# Mutating a nanobody against a Thalassotalea DUF3316 protein

The target, a DUF3316 domain-containing protein from Thalassotalea (possibly one domain of it): MKNLASTLAILTSLYVHCAFAQGTTIELPLMEDARVFYQDTAKLPYVANFYTRSSQQEIVAFYRDSLGEVTSQETKRGRLTLHFANADVQYRVVISQQNNMRQVDIIAQ

The starting binder, a 113-residue nanobody: QVQLVESGGGLVQPGRSLRLSCAASGYFLKWRRRAWYRQAPGKQRELVASISGFGKTTYADSVKGRFTISRDNGKNTVYLQMNSLKPEDTAVYYCNVIGRDYWGQGTQVTVSS

The two are predicted to dock like this:
Amino acid sequence: MKNLASTLAILTSLYVHCAFAQGTTIELPLMEDARVFYQDTAKLPYVANFYTRSSQQEIVAFYRDSLGEVTSQETKRGRLTLHFANADVQYRVVISQQNNMRQVDIIAQ
Amino acid sequence: QVQLVESGGGLVQPGRSLRLSCAASGYFLKWRRRAWYRQAPGKQRELVASISGFGKTTYADSVKGRFTISRDNGKNTVYLQMNSLKPEDTAVYYCNVIGRDYWGQGTQVTVSS
């Protein structure tokens, strides 16, 4: 009559060791009104490009809600670039004007 | 179009617990900041708790340590676990999607001996 309890303890320890690897799924946040015209998530860097009728302020607010604080930003030739760091992933969001819409490019690496 | 449905309210004694749920119809809400507000009779609606699309939470000072907001993106649902309830927690509780004007009809919570 030996140690069924010892066998269970070993199995539970193995499952705990895998938990952190399962929590690092990388997804690209997309707005509800996004009209996606390109997406490649087969390998890093993950990329999506979409059009939206949302304002720049609304796009910025969406990415703050989904990715956290902006770590840096720049504007060049009317394009706003936002950088975020979330769960060891670097995100870059580029917002530009396209006629009566905005183009959003999101890159994760 | 988005609809929000709150549930889980009721009448409970002080010190007891309730869990509220806010189910949303709409698969795009997993990235949005979701919130619980409450409104007691004769008072302004106040923010109780919020949770961002990446899981960061905020709480009103009056509920810190007692209430916990959480989300299940697979069910498009947000929860409010309310422990150690007090009579001053009596209110209609509403869920909301911050940045959008989407509100549910509310669920009544009454804490009374």
């Amino acid at each position: 009559m030996k140690n069924l309890a010892s066998t269970l303890a070993i199995l539970t320890s193995l499952y705990v060791h895998c938990a952190f690897a399962q929590g690092t799924t990388i997804e690209l946040p997309l707005m509800e009104d996004a009209r996606v015209f390109y997406q490649d998530t087969a390998k890093l860097p993950y990329v999506a490009n979409f059009y939206t009728r949302s304002s720049q302020q609304e796009i910025v607010a969406f990415y703050r809600d989904s990715l956290g604080e902006v770590t840096s930003q720049e504007t060049k030739r009317g394009r706003l670039t936002l950088h975020f760091a979330n769960a060891d992933v670097q995100y870059r969001v580029v917002i530009s004007q396209q006629n009566n819409m905005r183009q959003v490019d999101i890159i994760a690496q | 179009q988005v609809q929000l449905v709150e549930s889980g309210g009721g009448l409970v004694q002080p010190g007891r617990s309730l869990r509220l749920s806010c189910a949303a119809s709409g698969y795009f809400l997993k990235w949005r900041r979701r919130a619980w507000y409450r409104q007691a009779p004769g008072k302004q609606r106040e923010l109780v708790a919020s949770i961002s699309g990446f899981g960061k939470t905020t709480y009103a000072d009056s509920v810190k340590g007692r209430f916990t907001i959480s989300r299940d993106n697979g069910k498009n649902t947000v929860y409010l676990q309310m422990n150690s309830l007090k009579p001053e927690d009596t209110a209609v509780y509403y869920c909301n999607v911050i940045g959008r004007d989407y509100w549910g009809q509310g669920t009544q919570v009454t804490v009374s001996s």

The target site includes loop residues E27 to A34 and helical residues F62 and R64 to L67, followed by G68. Nanobody numbering is sequential along the chain, and all mutations are in the nanobody. Every structure and binding outcome here is computed rather than measured.

Initially, binder K30 forms a salt bridge with target E27, and binder W31 lies against target E27, P29, F62 and S66. The backbone of binder G53 hydrogen-bonds to that of target D65.

## 1. F54T

F54T, in CDR2, is predicted to diminish binding sharply. The phenylalanine covers target D65, S66, L67 and G68, whereas the mutant has no reliable pose. Threonine is probably too small to span this stretch.

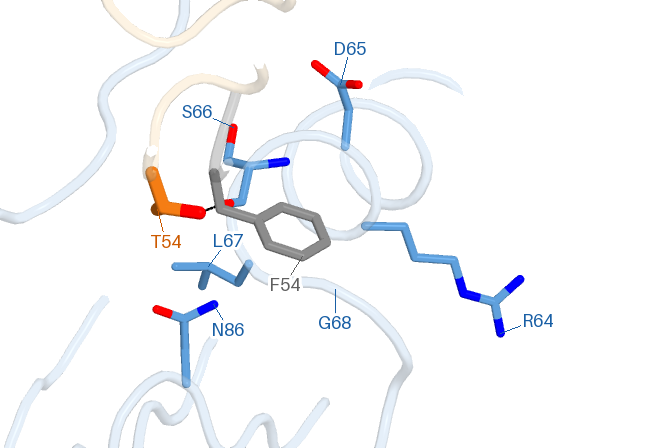
F54T near target D65 to G68, with the old side chain gray, the new one orange and target residues blue. Dashes in these pictures mark polar contacts in a single prediction; the text goes by what most predictions agree on, which may be fewer bonds.

## 2. R33K

The CDR1 mutation R33K scores below the starting design. Arginine rests against target D65, which lysine only grazes. The charge is unchanged, so arginine's reach and flat guanidinium group may matter.

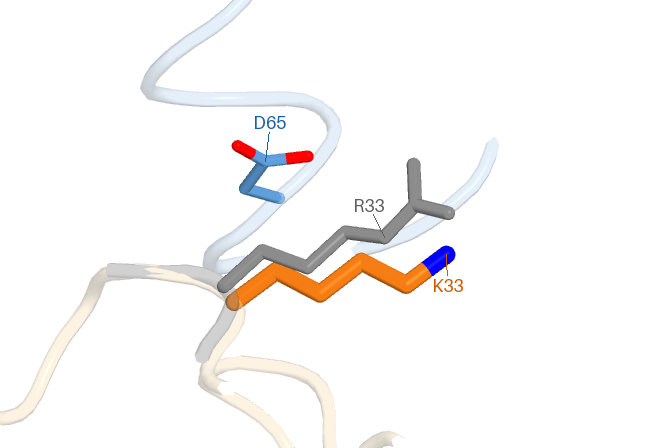
R33K beside target D65.

## 3. K30N

K30N, in CDR1, is predicted to be strongly deleterious. Short, neutral asparagine cannot reproduce the lysine's salt bridge with target E27, a plausible reason why the mutant cannot be placed with confidence.

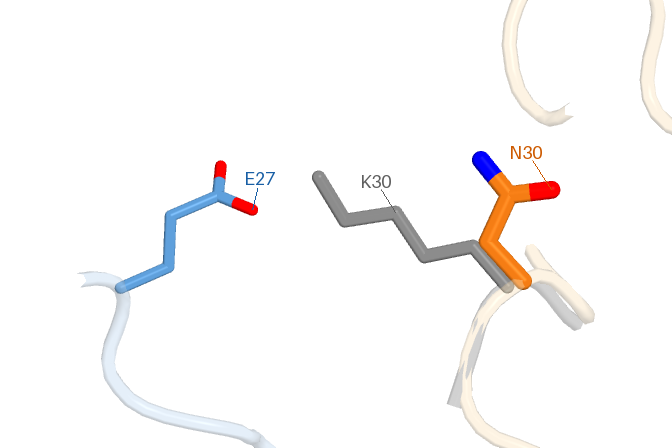
K30N near target E27, overlaid on the earlier pose.

## 4. F28V

With F28V in CDR1, the mutant scores far below the starting design. Phenylalanine only brushes target E32, yet valine leaves the pose uncertain. So light a contact does not explain the loss.

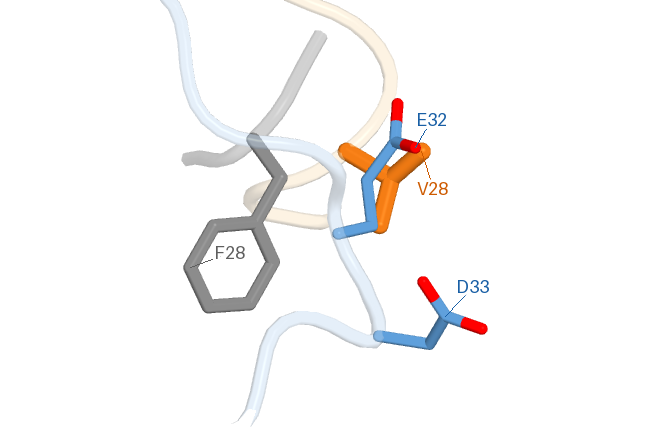
F28V near target E32 and D33, overlaid on the earlier pose.

## 5. R32Y

R32Y, in CDR1, is predicted to boost binding. Tyrosine gives up arginine's salt bridge with target E32, but still lies against E32 and F62 and adds a hydrogen bond to the E32 backbone. Binder Y27 also gains a hydrogen bond to that backbone, and binder Y102 now touches and hydrogen-bonds to E32. A ring with a polar tip seems to suit this partly aromatic, partly polar spot. This mutant becomes the best design so far.

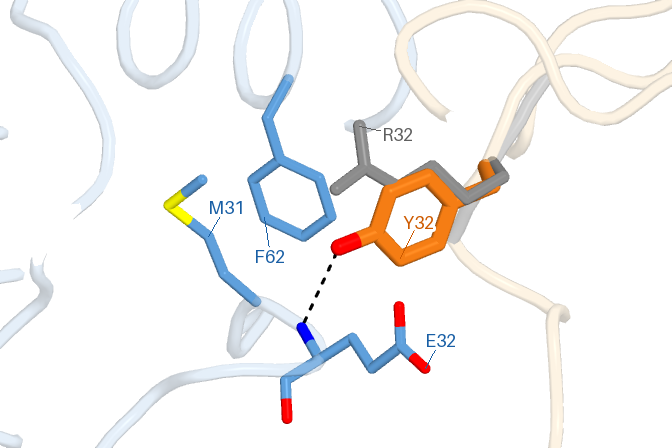
R32Y among target M31, E32 and F62.

## 6. F54K

F54K is predicted to be highly deleterious relative to the R32Y design. The ring's contacts with target D65 to G68 give way to an unreliable pose. A flexible, charged chain apparently cannot replace a flat surface, even with acidic D65 nearby.

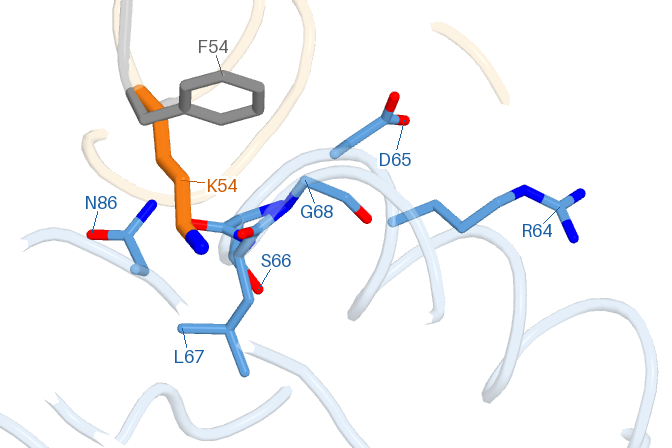
F54K near target D65 to G68, overlaid on the earlier pose.

## 7. Y32V and K56Q

Together, Y32V in CDR1 and K56Q in CDR2 score far below the best design so far, with no dependable pose. Valine lacks the ring and hydroxyl of the tyrosine that engages target E32 and F62, while binder K56 has only a glancing contact with target E69 to lose. Y32V is the likelier cause, but the effects are not separated.

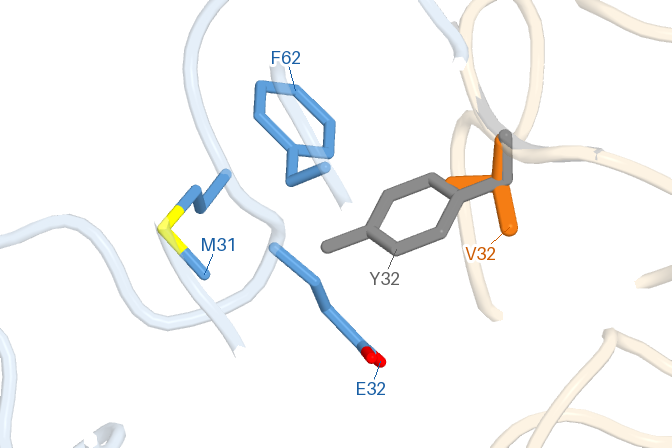
Y32V near target M31, E32 and F62, overlaid on the earlier pose.

## 8. F54Y

F54Y is predicted to be beneficial. Tyrosine stays against target D65, L67 and G68, although the S66 contact drops out, as does the hydrogen bond from binder Y27 to the target E32 backbone. The ring is preserved, but the contacts do not explain the gain. The best design so far now carries R32Y and F54Y.

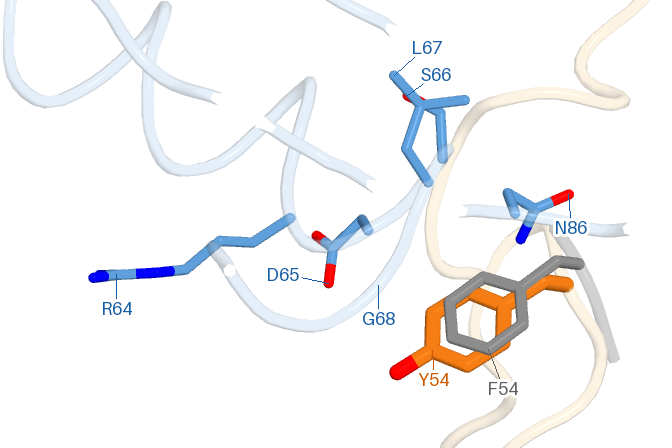
F54Y beside target D65 to G68.

## 9. Y27R

In CDR1, Y27R is predicted to diminish binding. Tyrosine hydrogen-bonds to the backbone of target L30 and leans on E32. Arginine keeps the E32 contact and adds a salt bridge, which seemingly does not make up for the lost backbone bond.

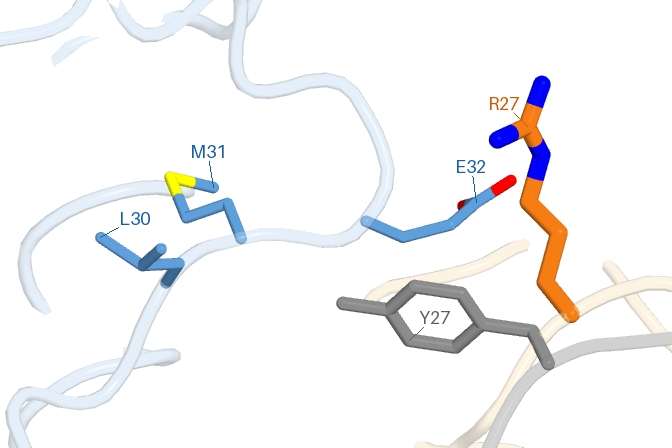
Y27R beside target L30, M31 and E32.

## 10. Y32N

Y32N scores far below the best design so far. Asparagine loses tyrosine's packing and backbone hydrogen bond at target E32 and scarcely reaches F62. Binder Y27 regains its bond to the E32 backbone, but the small amide probably leaves too much space unfilled.

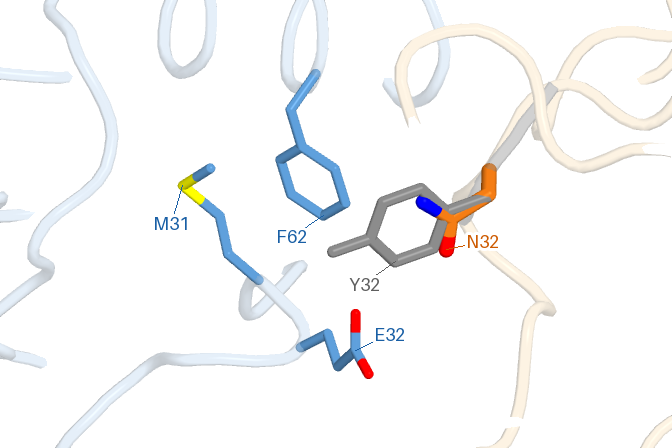
Y32N near target M31, E32 and F62.

## 11. Y32T

A large loss of binding is predicted for Y32T. Threonine likewise loses target E32 and only skims F62. Neighboring contacts rearrange: binder Y27 leaves target E32 for L30 and the L28 backbone, binder F28 meets target E32, and binder R33 loses target D65. The tyrosine may help position the rest of CDR1.

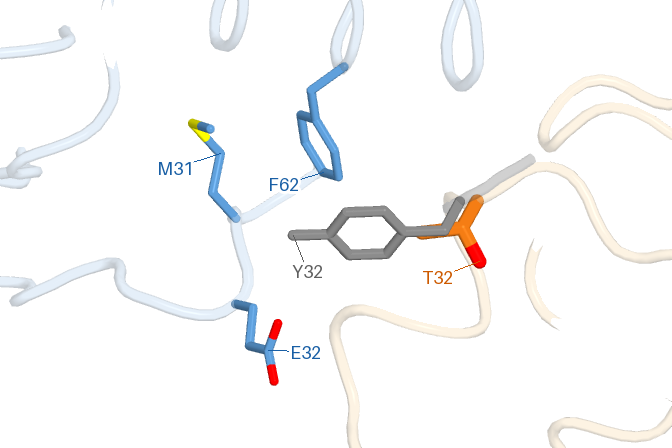
Y32T near target M31, E32 and F62.

## 12. Y27T and Y32K

The pairing of Y27T and Y32K is predicted to be strongly deleterious. It removes two rings that touch target E32, along with their hydrogen bonds to the target L30 and E32 backbones, and no convincing pose emerges. Either mutation, or both, could be responsible.

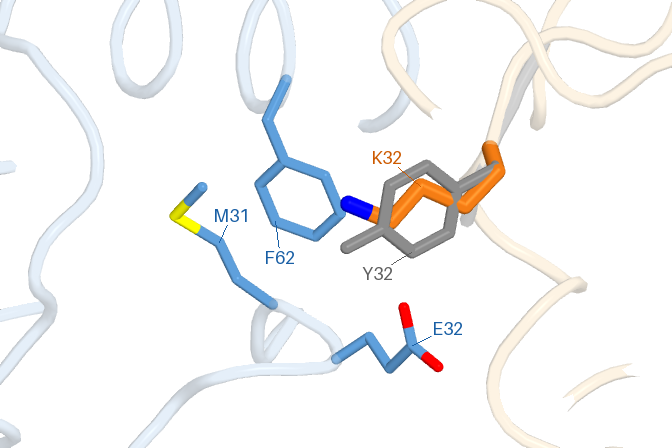
Y32K near target M31, E32 and F62, overlaid on the earlier pose.

## 13. Y27R and Y102H

Combining Y27R with the CDR3 mutation Y102H is predicted to boost binding. Arginine replaces tyrosine's contacts at target L30 and E32 with hydrogen bonds to the backbones of E32 and A34. Binder H102 makes no lasting target contact, giving up the packing and hydrogen bond of Y102 at E32. Binder V2, F28 and W31 gain contacts with target E32, L30 and L28, respectively.

Y27R alone scores below the same parent, so Y102H makes the difference in this background, perhaps by freeing room around target E32. Y102H is not tested alone. Both mutations join R32Y and F54Y in the best design so far.

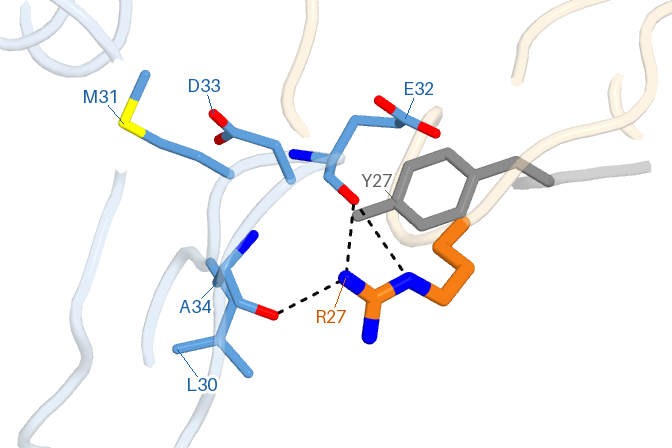
Y27R beside target L30 to A34.

## 14. Y32W and I98N

Y32W with I98N, in CDR3, scores far below the best design so far and yields no trustworthy pose. Binder Y32 now nestles against target M31, E32 and F62 and keeps its backbone bond, while binder I98 hardly meets target D65. Tryptophan may be too bulky, or losing isoleucine may unsettle CDR3; the pair cannot distinguish these.

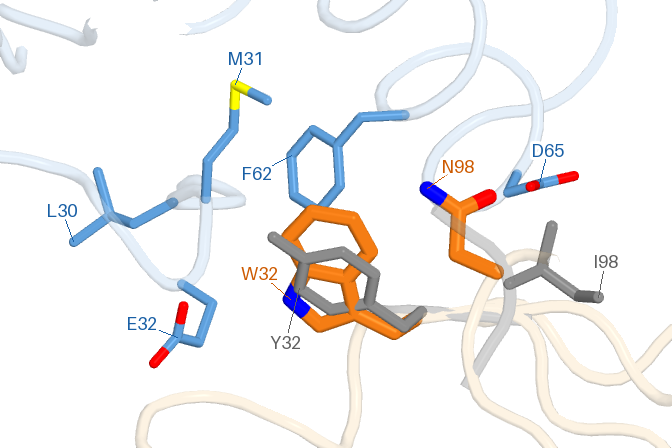
Y32W and I98N near target M31, E32, F62 and D65, overlaid on the earlier pose.

## 15. Y54A

Y54A is predicted to diminish binding greatly. In the current design, tyrosine spans target D65 to G68, including S66, whereas alanine just grazes D65 and S66. Together with the threonine and lysine mutants, this suggests that the position needs an aromatic ring.

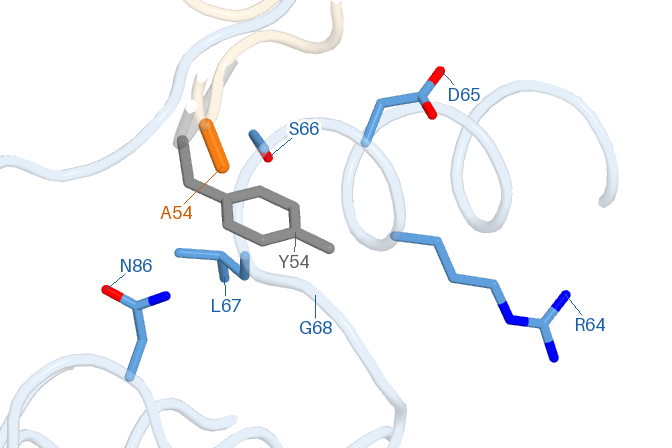
Y54A beside target D65 to G68.

## 16. R100Y

The CDR3 mutation R100Y is predicted to be deleterious. Arginine lies against target E32 and forms a salt bridge with it, while tyrosine holds no stable contact. Positive charge appears useful on this side of the acidic loop.

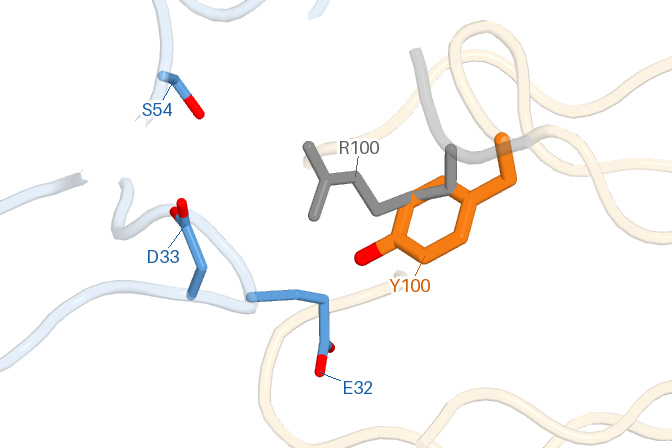
R100Y near target E32, D33 and S54.

## 17. Y32H

Y32H scores below the best design so far. Histidine retains tyrosine's contacts with target M31, E32 and F62, including the backbone hydrogen bond. Binder F28 gains target M31 and E32, and binder R100 forms a salt bridge with target D33, but binder Y54 loses target L67. The smaller ring may fit less snugly, though the contacts give no clear explanation.

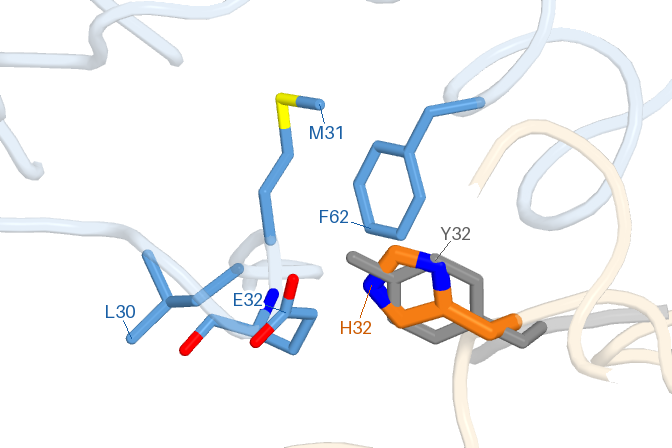
Y32H among target M31, E32 and F62.

## 18. F28A

F28A is predicted to diminish binding. Phenylalanine now rests on target L30, while alanine only brushes L30, M31 and E32, and binder V2 loses target E32. Since valine also fares poorly here in the starting design, the large ring may support the shape of CDR1 as well as offering a hydrophobic contact.

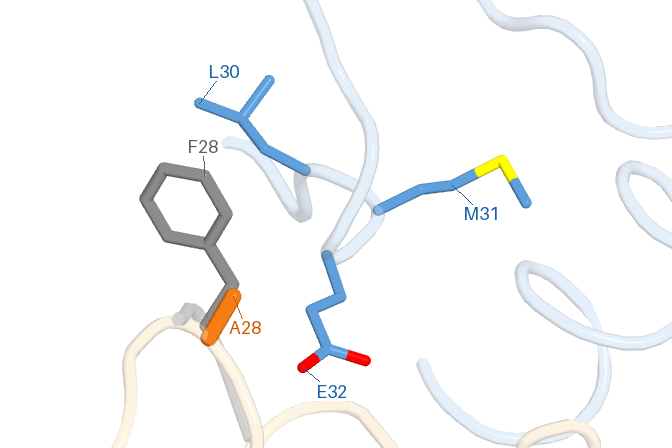
F28A near target L30, M31 and E32.

## What the predictions favor

The best design overall is mutant 13, carrying Y27R, R32Y, F54Y and Y102H. It scores far above the start in predicted binding, and its interface is modelled with confidence.

Its sequence: QVQLVESGGGLVQPGRSLRLSCAASGRFLKWYRRAWYRQAPGKQRELVASISGYGKTTYADSVKGRFTISRDNGKNTVYLQMNSLKPEDTAVYYCNVIGRDHWGQGTQVTVSS

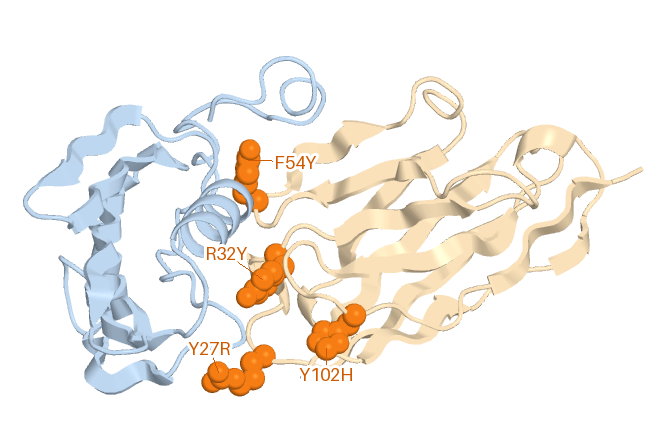
The final complex, with the target pale blue, the binder pale orange and side chains that differ from the start as orange spheres.

CDR1 carries most of the interface. The predictions favor tyrosine at binder position 32, against target M31, E32 and F62, and an aromatic ring at binder position 54, preferably tyrosine, across target D65 to G68. Binder F28 covers target L30. Binder W31 bridges the target's loop and helix, and binder G53 bonds to the target D65 backbone, though neither is varied here.

Basic side chains are favored opposite the target's acids: binder K30 with target E27, binder R33 with target D65, and binder R100 with target E32, all salt bridges in the final model. Arginine at binder position 27, bonding to the target backbone, is favored only alongside Y102H.

The predictions argue against small side chains at binder positions 28, 32 and 54, against lysine at 33 or 54, and against removing the charge at 30 or 100. An added salt bridge does not by itself ensure better predicted binding: around target E32, ring packing and backbone hydrogen bonds appear to matter at least as much.